# Reading an antibody interface on a MaoC-like domain

One arginine, on a loop just beyond a strand of the target, drew salt bridges from both chains of the starting antibody. The target was a MaoC-like domain-containing protein from Actinomycetes, and the binder was an Fv with a heavy chain (HC) and a light chain (LC). All structures and changes in binding were predicted, not measured.

Target sequence: MTDLPPLTETTTLRRLVEYAGASGDFYDMHYDLDFARSLGHPELAVHGLLKAAYLGRLVTGWLEGRGRLAMLEVSYRGMDFRDRAHTCRGRVVSASGDRAELELWGEDDTGRRTTLGRAEVIYDEETPR

Starting design: VH: QVQLQESGPGLVKPSETLSLTCTVSGFEMGVEESHWVRQAPGKGLEWLGVIDDKGDSTYNTPFTSRLTISVDTSKNQFSLKLSSVTAADTAVYYCARGRLLYIAHWGQGTLVTVSS VL: EIVLTQSPDFQSVTPKEKVTITCRASQSVGLQLHWYQQKPDQSPKLLIKHASKLMSGIPSRFSGSGSGTDFTLTINSLEAEDAATYYCQQDLFDPDTFGQGTKLEIK

The predicted pose of the binder on its target:
Amino acid sequence: MTDLPPLTETTTLRRLVEYAGASGDFYDMHYDLDFARSLGHPELAVHGLLKAAYLGRLVTGWLEGRGRLAMLEVSYRGMDFRDRAHTCRGRVVSASGDRAELELWGEDDTGRRTTLGRAEVIYDEETPR
Amino acid sequence: QVQLQESGPGLVKPSETLSLTCTVSGFEMGVEESHWVRQAPGKGLEWLGVIDDKGDSTYNTPFTSRLTISVDTSKNQFSLKLSSVTAADTAVYYCARGRLLYIAHWGQGTLVTVSS
Amino acid sequence: EIVLTQSPDFQSVTPKEKVTITCRASQSVGLQLHWYQQKPDQSPKLLIKHASKLMSGIPSRFSGSGSGTDFTLTINSLEAEDAATYYCQQDLFDPDTFGQGTKLEIK
């Protein structure tokens, strides 16, 4: 069983603004602190799809061009907030032929899994380990 | 294959604590989540909560003050405690187990009746 | 909380007919939508995961489609043993939620 090298991201306000612009997701809890706090959050919340993108980067960084990410599915188990460390981890859980299945997750700065994921990768010719 | 079996008292008095244990047998690779789901007679499925292998749990909002889910990995068990029960808590209780992102295995269910 | 609304609530069906059950989510759940079958006095059984992926051992007459907010479970040629209640379930966002169920009965 192969563990992927971890990827740690700290999402800044600049990153939130950049992602809102790129995705079109301008829900107020991602940029209006008073609004986020009115919902009971301590800070601006990180977009779910941005956290999914971090898991995608975890996989593609591990692949280093040896293949491609064919599928990524996610589930959000908790909130993440700006300026807090978020660590993405993963492991290969099965491999057959030129394909592998991965389990992925993102942890908040207390180690709680706040995002879960599954991925399928397709290796280029000759399946490397 | 993974198999699940609920156990615990079938009758609980109002205001007391409902306590169930799910015993898991079999093996499946990967990170697993353990769920409790209930179904009142003649009604649909109601998700109660989930616990992972690290012991981190998430509860459905109406239950956050009354529900505790725990895991005992040395016995291959996870459990449910629901405090301050009323007749509204009468239901069939299912334990269920999944790999990340879906529930694949269900126990047979156990009816718990809350009655004086 | 994401509300899943199934349609219809009940349907009486004739064997060999095509049956379609829908599930609408109150907001997008991507592909994180699963279908379960529950026969009387039995526990639920997973039929389809991730909108369209048929579980091993489930007859090919069952299929699922959709993404985002609109999902469909199809039984292409109904058999008598398919009389059951069907539930959709999402797990993209906490808490997990189930649809209210669709009961199929044989005429």
């Amino acid at each position: 069983m192969t563990d992927l090298p971890p990827l740690t991201e700290t999402t800044t306000l600049r990153r939130l603004v950049e992602y809102a612009g790129a995705s079109g997701d301008f829900y107020d809890m991602h940029y209006d602190l008073d609004f986020a706090r009115s919902l009971g959050h301590p800070e601006l919340a990180v977009h779910g799809l941005l956290k999914a993108a971090y898991l995608g980067r975890l996989v593609t960084g591990w692949l280093e061009g040896r293949g491609r990410l064919a599928m990524l599915e996610v589930s959000y188990r908790g909130m993440d907030f700006r300026d807090r460390a978020h660590t993405c981890r993963g492991r290969v859980v099965s491999a057959s032929g030129d394909r592998a299945e991965l389990e992925l997750w993102g942890e908040d700065d207390t180690g709680r899994r706040t995002t879960l994921g599954r991925a399928e990768v397709i290796y280029d010719e000759e399946t490397p380990r | 294959q993974v198999q699940l079996q609920e156990s615990g008292p079938g009758l609980v008095k109002p205001s007391e604590t409902l306590s169930l244990t799910c015993t898991v047998s079999g093996f499946e690779m990967g990170v697993e989540e353990s769920h409790w789901v209930r179904q009142a007679p003649g009604k649909g499925l109601e998700w109660l909560g989930v616990i992972d292998d690290k012991g981190d749990s998430t509860y459905n909002t109406p239950f956050t003050s009354r529900l505790t889910i725990s895991v005992d990995t040395s016995k291959n068990q996870f459990s449910l405690k629901l405090s301050s029960v009323t007749a509204a808590d009468t239901a069939v209780y299912y334990c269920a187990r999944g790999r990340l992102l879906y529930i694949a295995h269900w126990g047979q269910g156990t009816l718990v009746t809350v009655s004086s | 909380e994401i509300v899943l609304t199934q349609s219809p609530d009940f349907q009486s069906v004739t064997p060999k007919e095509k049956v379609t059950i829908t599930c609408r989510a109150s907001q997008s759940v991507g592909l994180q939508l699963h279908w379960y079958q529950q026969k009387p006095d039995q526990s639920p059984k997973l039929l389809i995961k991730h909108a369209s992926k048929l579980m091993s051992g489930i007859p090919s007459r069952f299929s699922g489609s959709g993404s985002g907010t609109d999902f469909t479970l199809t039984i292409n040629s109904l058999e008598a043993e398919d009389a059951a209640t069907y539930y959709c379930q999402q797990d993209l966002f906490d808490p997990d939620t189930f649809g209210q169920g669709t009961k199929l009965e044989i005429k």

That arginine was R77. Numbering runs sequentially along each chain, without an antibody scheme, and binder residues carry HC or LC. Each variant was built on and compared with the best design so far, called the reference.

## 1. HC V31Y and HC L101Y

HC V31 made a backbone hydrogen bond to target E103 and rested against W105, while HC L101 lay across target residues 73–75 and 116–118. Benchmarked against the reference, the variant ranked far lower for predicted binding and was dropped. No reliable pose emerged. Tyrosine may have been too bulky at either site.

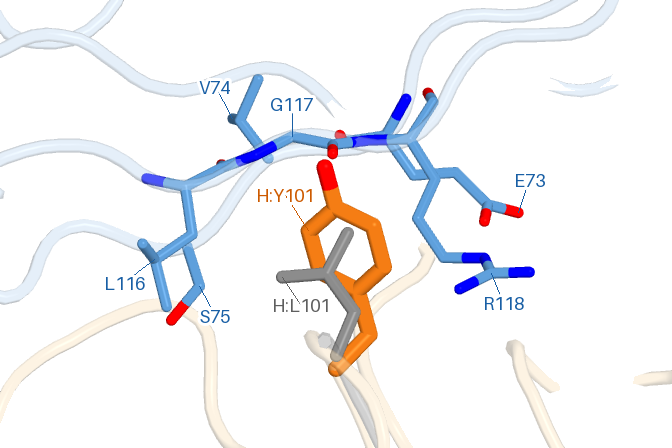
HC L101Y laid onto the earlier pose near target E73, S75, L116 and R118, with the old side chain gray, the new one orange and target residues blue. Only one of the repeated predictions is pictured each time, with dashes for its possible hydrogen bonds; the discussion ignores those that don't recur across predictions.

## 2. LC K53Y

LC K53 formed a salt bridge with target E73. With tyrosine there, the binder ended up binding far worse in the prediction, so lysine stayed. The complex could not be placed with confidence. Losing the positive charge beside the glutamate was a plausible cause, as was the ring's bulk.

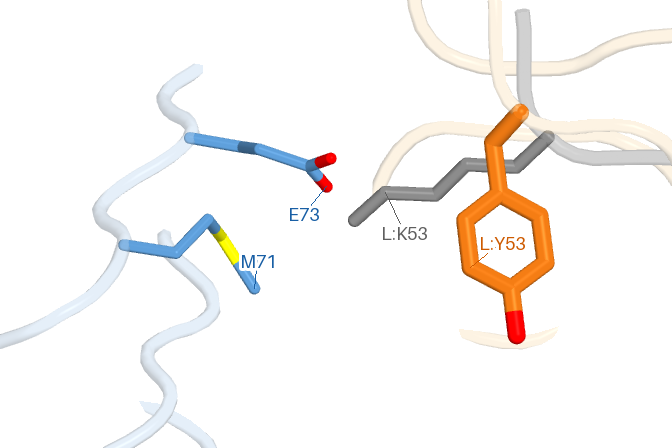
LC K53Y beside target M71 and E73.

## 3. HC K54H, HC T58G, HC L101Y and LC D94E

HC K54 paired with target E107, HC T58 hydrogen-bonded to target R112, HC L101 covered the strands, and LC D94 paired with target R77. The variant was expected to show far weaker binding than the reference and was discarded. Its pose was uncertain. HC L101Y had now appeared in two poor variants, but never alone, and disturbed salt bridges could also have been responsible.

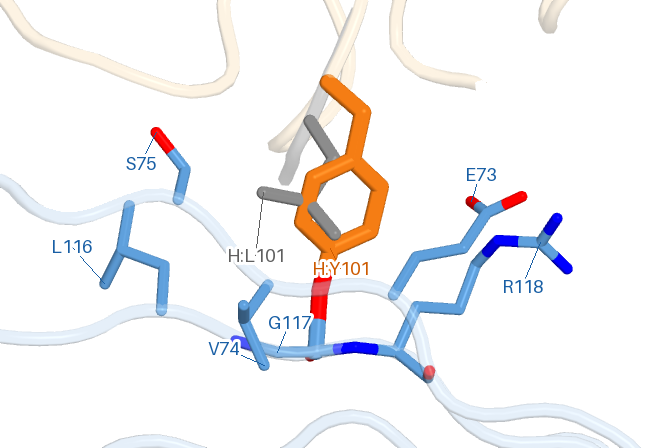
HC L101Y among target residues 73–75 and 116–118.

## 4. HC T58P, LC H50F, LC K53R and LC L92A

HC T58 bonded to target R112, LC H50 and LC K53 engaged target E73, and LC L92 leaned on target V74 and Y76. Applied to the reference, these substitutions strongly disfavored modelled binding, and none was kept. No dependable geometry resulted. Proline and phenylalanine removed hydrogen-bonding groups and alanine removed nonpolar surface, any of which might have mattered.

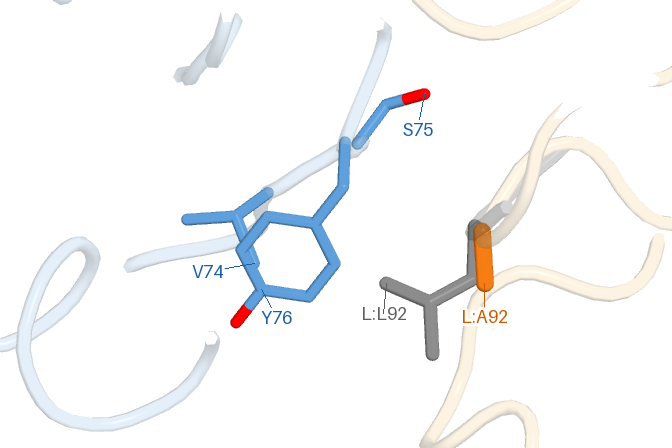
LC L92A laid onto the earlier pose beside target V74, S75 and Y76.

## 5. LC L92F and LC F93W

LC L92 contacted target V74 and Y76 and shared a backbone hydrogen bond with the latter, which LC F93 also touched. The variant was predicted to keep roughly the affinity of the reference and was not adopted. Both larger residues preserved those contacts, suggesting that there was room for extra bulk but little reward for it.

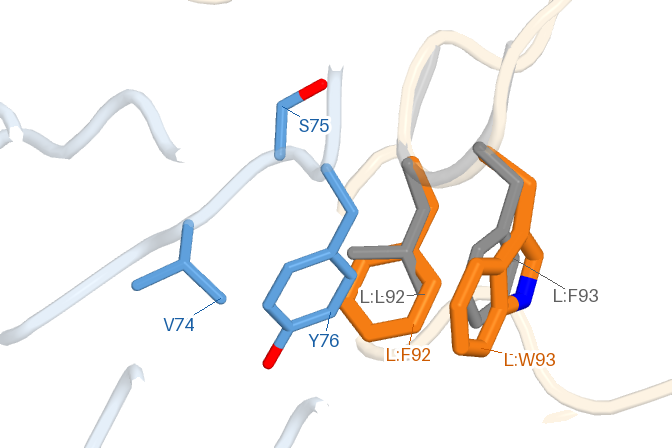
LC L92F and LC F93W along target V74, S75 and Y76.

## 6. LC Q32R

LC Q32 sat against target V74. Compared with the reference, the arginine variant ranked lower for predicted binding and was set aside. Without a trustworthy pose, the cause remained open, though a long, charged side chain may have fitted poorly against the strand.

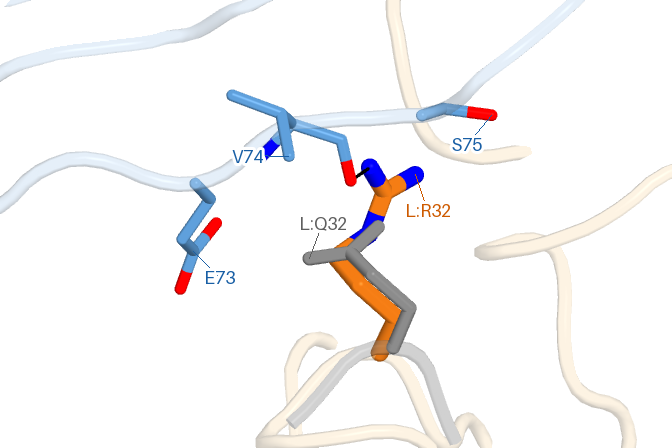
LC Q32R near target E73, V74 and S75.

## 7. HC K54R, HC T58G, LC L92F and LC F93S

HC K54 bridged to target E107 while lying against R113, and HC T58 bonded to target R112. LC L92 and LC F93 both touched target Y76. With these substitutions the binder ended up binding better in the model, and it became the reference.

HC R54 kept the salt bridge and added a hydrogen bond to the backbone of target G111, plausibly because arginine can donate bonds in several directions. HC G58 lost steady contact and LC S93 only grazed the target, while LC F92 held target Y76 and gained a backbone bond to S75. LC H50 shifted its hydrogen bond from target E73 to R118. No single substitution could be credited.

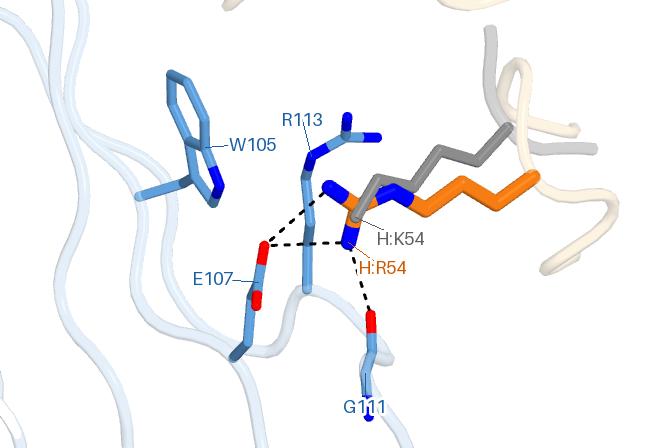
HC K54R with target W105, E107, G111 and R113.

## 8. HC R54I

HC R54 engaged target E107, G111 and R113. The isoleucine variant was expected to bind far more weakly than the reference, so arginine remained. No convincing pose was found. Isoleucine lacks the reach and charge shared by lysine and arginine, which suggested that pairing with target E107 mattered.

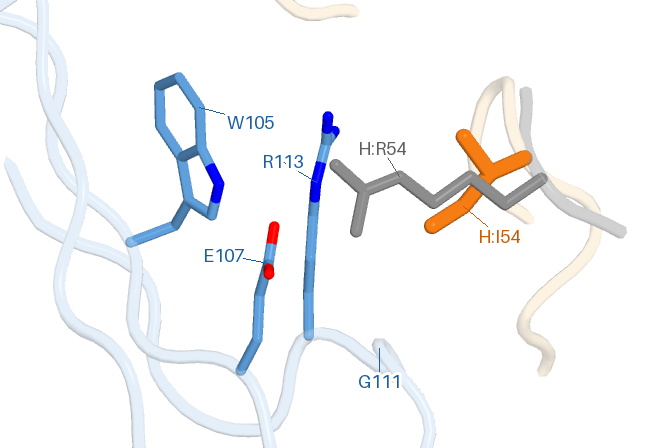
HC R54I with target W105, E107, G111 and R113.

## 9. HC D53R and HC D56Q

HC D53 formed a salt bridge with target R113, and HC D56 lay against target R112. Applied to the reference, the pair heavily disfavored predicted binding and was rejected. The arrangement of the complex was unresolved. Removing two negative charges and adding a positive one probably suited this arginine-rich loop poorly.

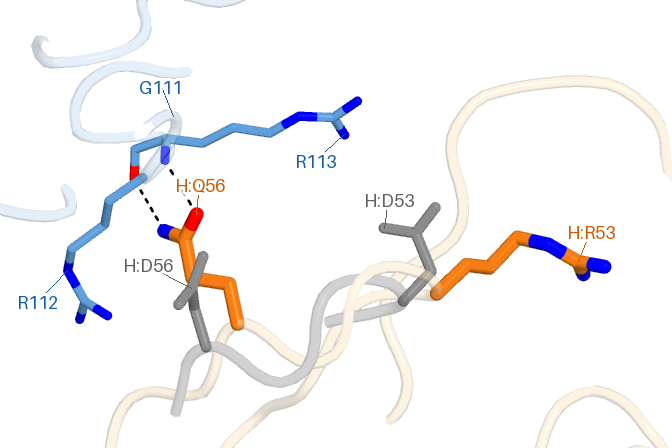
HC D53R and HC D56Q facing target G111, R112 and R113.

## 10. HC S57A, LC L31K, LC Q32L and LC D91S

HC S57 brushed target R112, and LC Q32 now only skimmed target E73, V74 and R118. LC L31 rested on target E73, and LC D91 made a backbone bond to target S75. The variant was computed to retain about the same affinity, leaving the reference unchanged.

LC L32 settled against target E73 and S75, whereas LC K31 kept only a backbone bond to E73. The other two positions behaved as before. Gains and losses in packing may have cancelled.

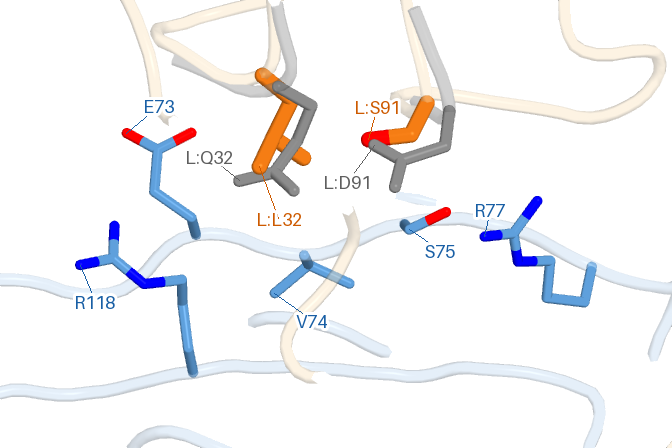
LC Q32L and LC D91S near target E73, S75, R77 and R118.

## 11. HC G30D and HC R99H

HC G30 lightly touched target M1 and E103, and HC R99 formed a salt bridge with that glutamate. Benchmarked against the reference, the variant ranked far lower for modelled binding and went no further. Its pose was unreliable. Both substitutions could have made the surroundings of target E103 less favorable, since aspartate is negative and histidine mostly neutral.

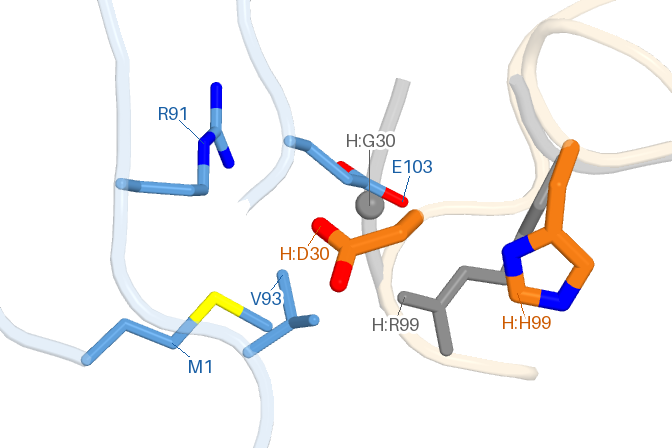
HC G30D and HC R99H laid onto the earlier pose near target M1, R91, V93 and E103.

## 12. HC R99K

HC R99, the partner of target E103, was here changed alone. With lysine, the binder ended up with worse predicted binding, and arginine was retained. HC K99 scarcely reached the glutamate. Positive charge alone was apparently insufficient without arginine's longer, forked side chain.

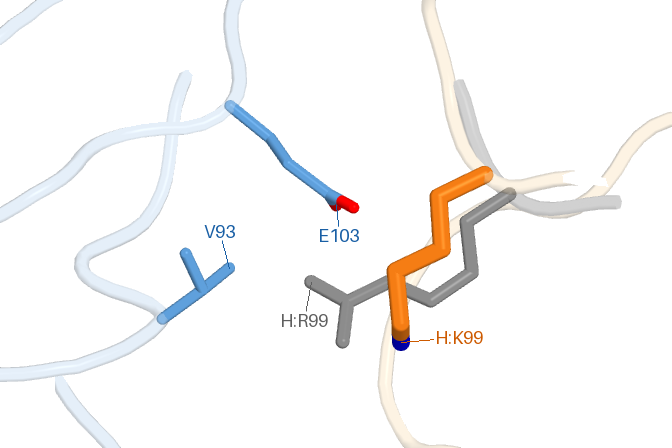
HC R99K beside target V93 and E103.

## 13. HC M29F and LC L31R

HC M29 touched target M1, while LC L31 met target E73 through packing and a backbone bond. The variant was expected to show binding on par with the reference and was not carried forward. HC F29 kept its contact, but LC R31 only grazed target E73, so the opposite charges yielded no salt bridge.

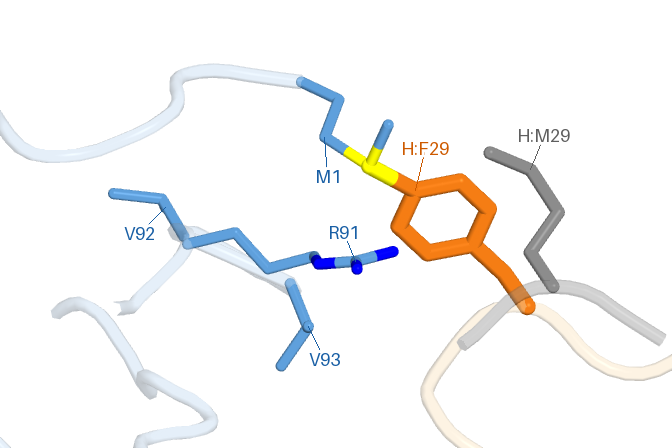
HC M29F near target M1, R91, V92 and V93.

## 14. LC Q32L

LC Q32 made only glancing contact with target E73, V74 and R118. Applied alone to the reference, leucine favored predicted binding, and this variant became the new reference.

LC L32 pressed against target E73 and S75, probably fitting their carbon atoms more snugly than glutamine or arginine could. Elsewhere, HC V31 gained packing against target E103, and HC E33 replaced HC L100 against target L116. The accompanying substitutions in variant 10 had apparently masked the benefit.

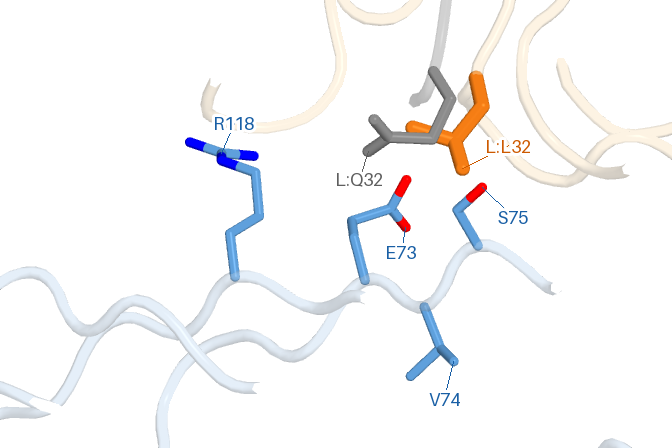
LC Q32L with target E73, V74, S75 and R118.

## 15. HC G98M and LC D94L

HC G98 had no lasting target contact. LC D94 lay against target R77, formed a salt bridge with it, and shared a backbone bond with Y76. The variant was predicted to gain a great deal of affinity, and both substitutions were kept.

LC L94 preserved the packing and backbone bond without the salt bridge, while HC M98 just reached target R77 and L116. These contacts did not explain so large a gain. Perhaps R77, already paired with HC E33 and LC D96, profited more from nonpolar cover than from another carboxylate, but neither substitution was tested alone.

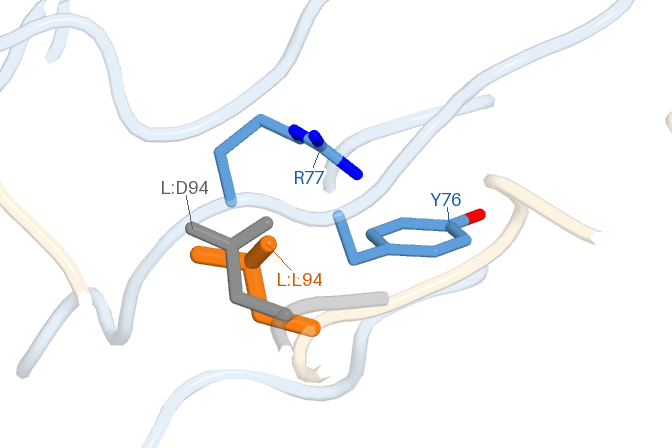
LC D94L beside target Y76 and R77.

## What the target wanted

Variant 15 was the best design overall, ranking far above the start for predicted binding. It carried HC K54R, T58G and G98M, together with LC Q32L, L92F, F93S and D94L.

Final design: VH: QVQLQESGPGLVKPSETLSLTCTVSGFEMGVEESHWVRQAPGKGLEWLGVIDDRGDSGYNTPFTSRLTISVDTSKNQFSLKLSSVTAADTAVYYCARMRLLYIAHWGQGTLVTVSS VL: EIVLTQSPDFQSVTPKEKVTITCRASQSVGLLLHWYQQKPDQSPKLLIKHASKLMSGIPSRFSGSGSGTDFTLTINSLEAEDAATYYCQQDFSLPDTFGQGTKLEIK

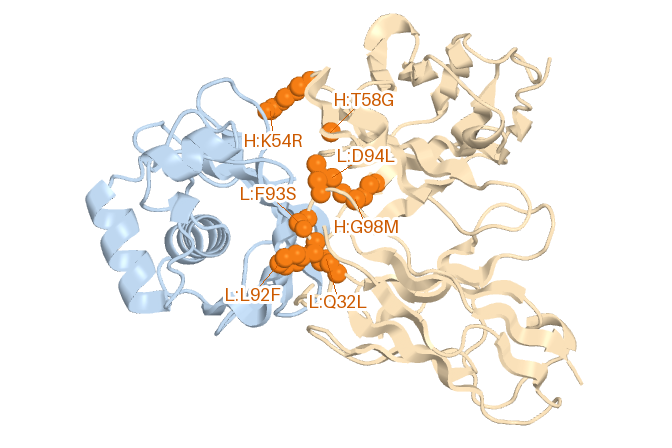
The final complex, with the target pale blue, the binder pale orange and side chains that differ from the start shown as orange spheres.

On the heavy chain, the predictions favored complementary charges: arginines at HC 54 and HC 99 for target E107 and E103, and aspartates at HC 52, 53 and 56 for the target's R112–R113 loop. Target R77 kept HC E33 and LC D96 as acidic partners, with nonpolar LC L94 and HC M98 favored as a pair nearby.

Along the strands, the favored design used hydrophobic packing: HC L101 and LC L32 around target E73 and S75, LC F92 on target Y76, and HC V31 on target W105. Backbone hydrogen bonds from LC 91, 92 and 94 secured target residues 75–77.

The predictions argued against isoleucine at HC 54, lysine at HC 99, arginine at LC 32 and tyrosine in place of LC K53. Tyrosine at HC 101 and loss of the aspartates facing target R112 and R113 also looked unfavorable, although that evidence came only from combined substitutions.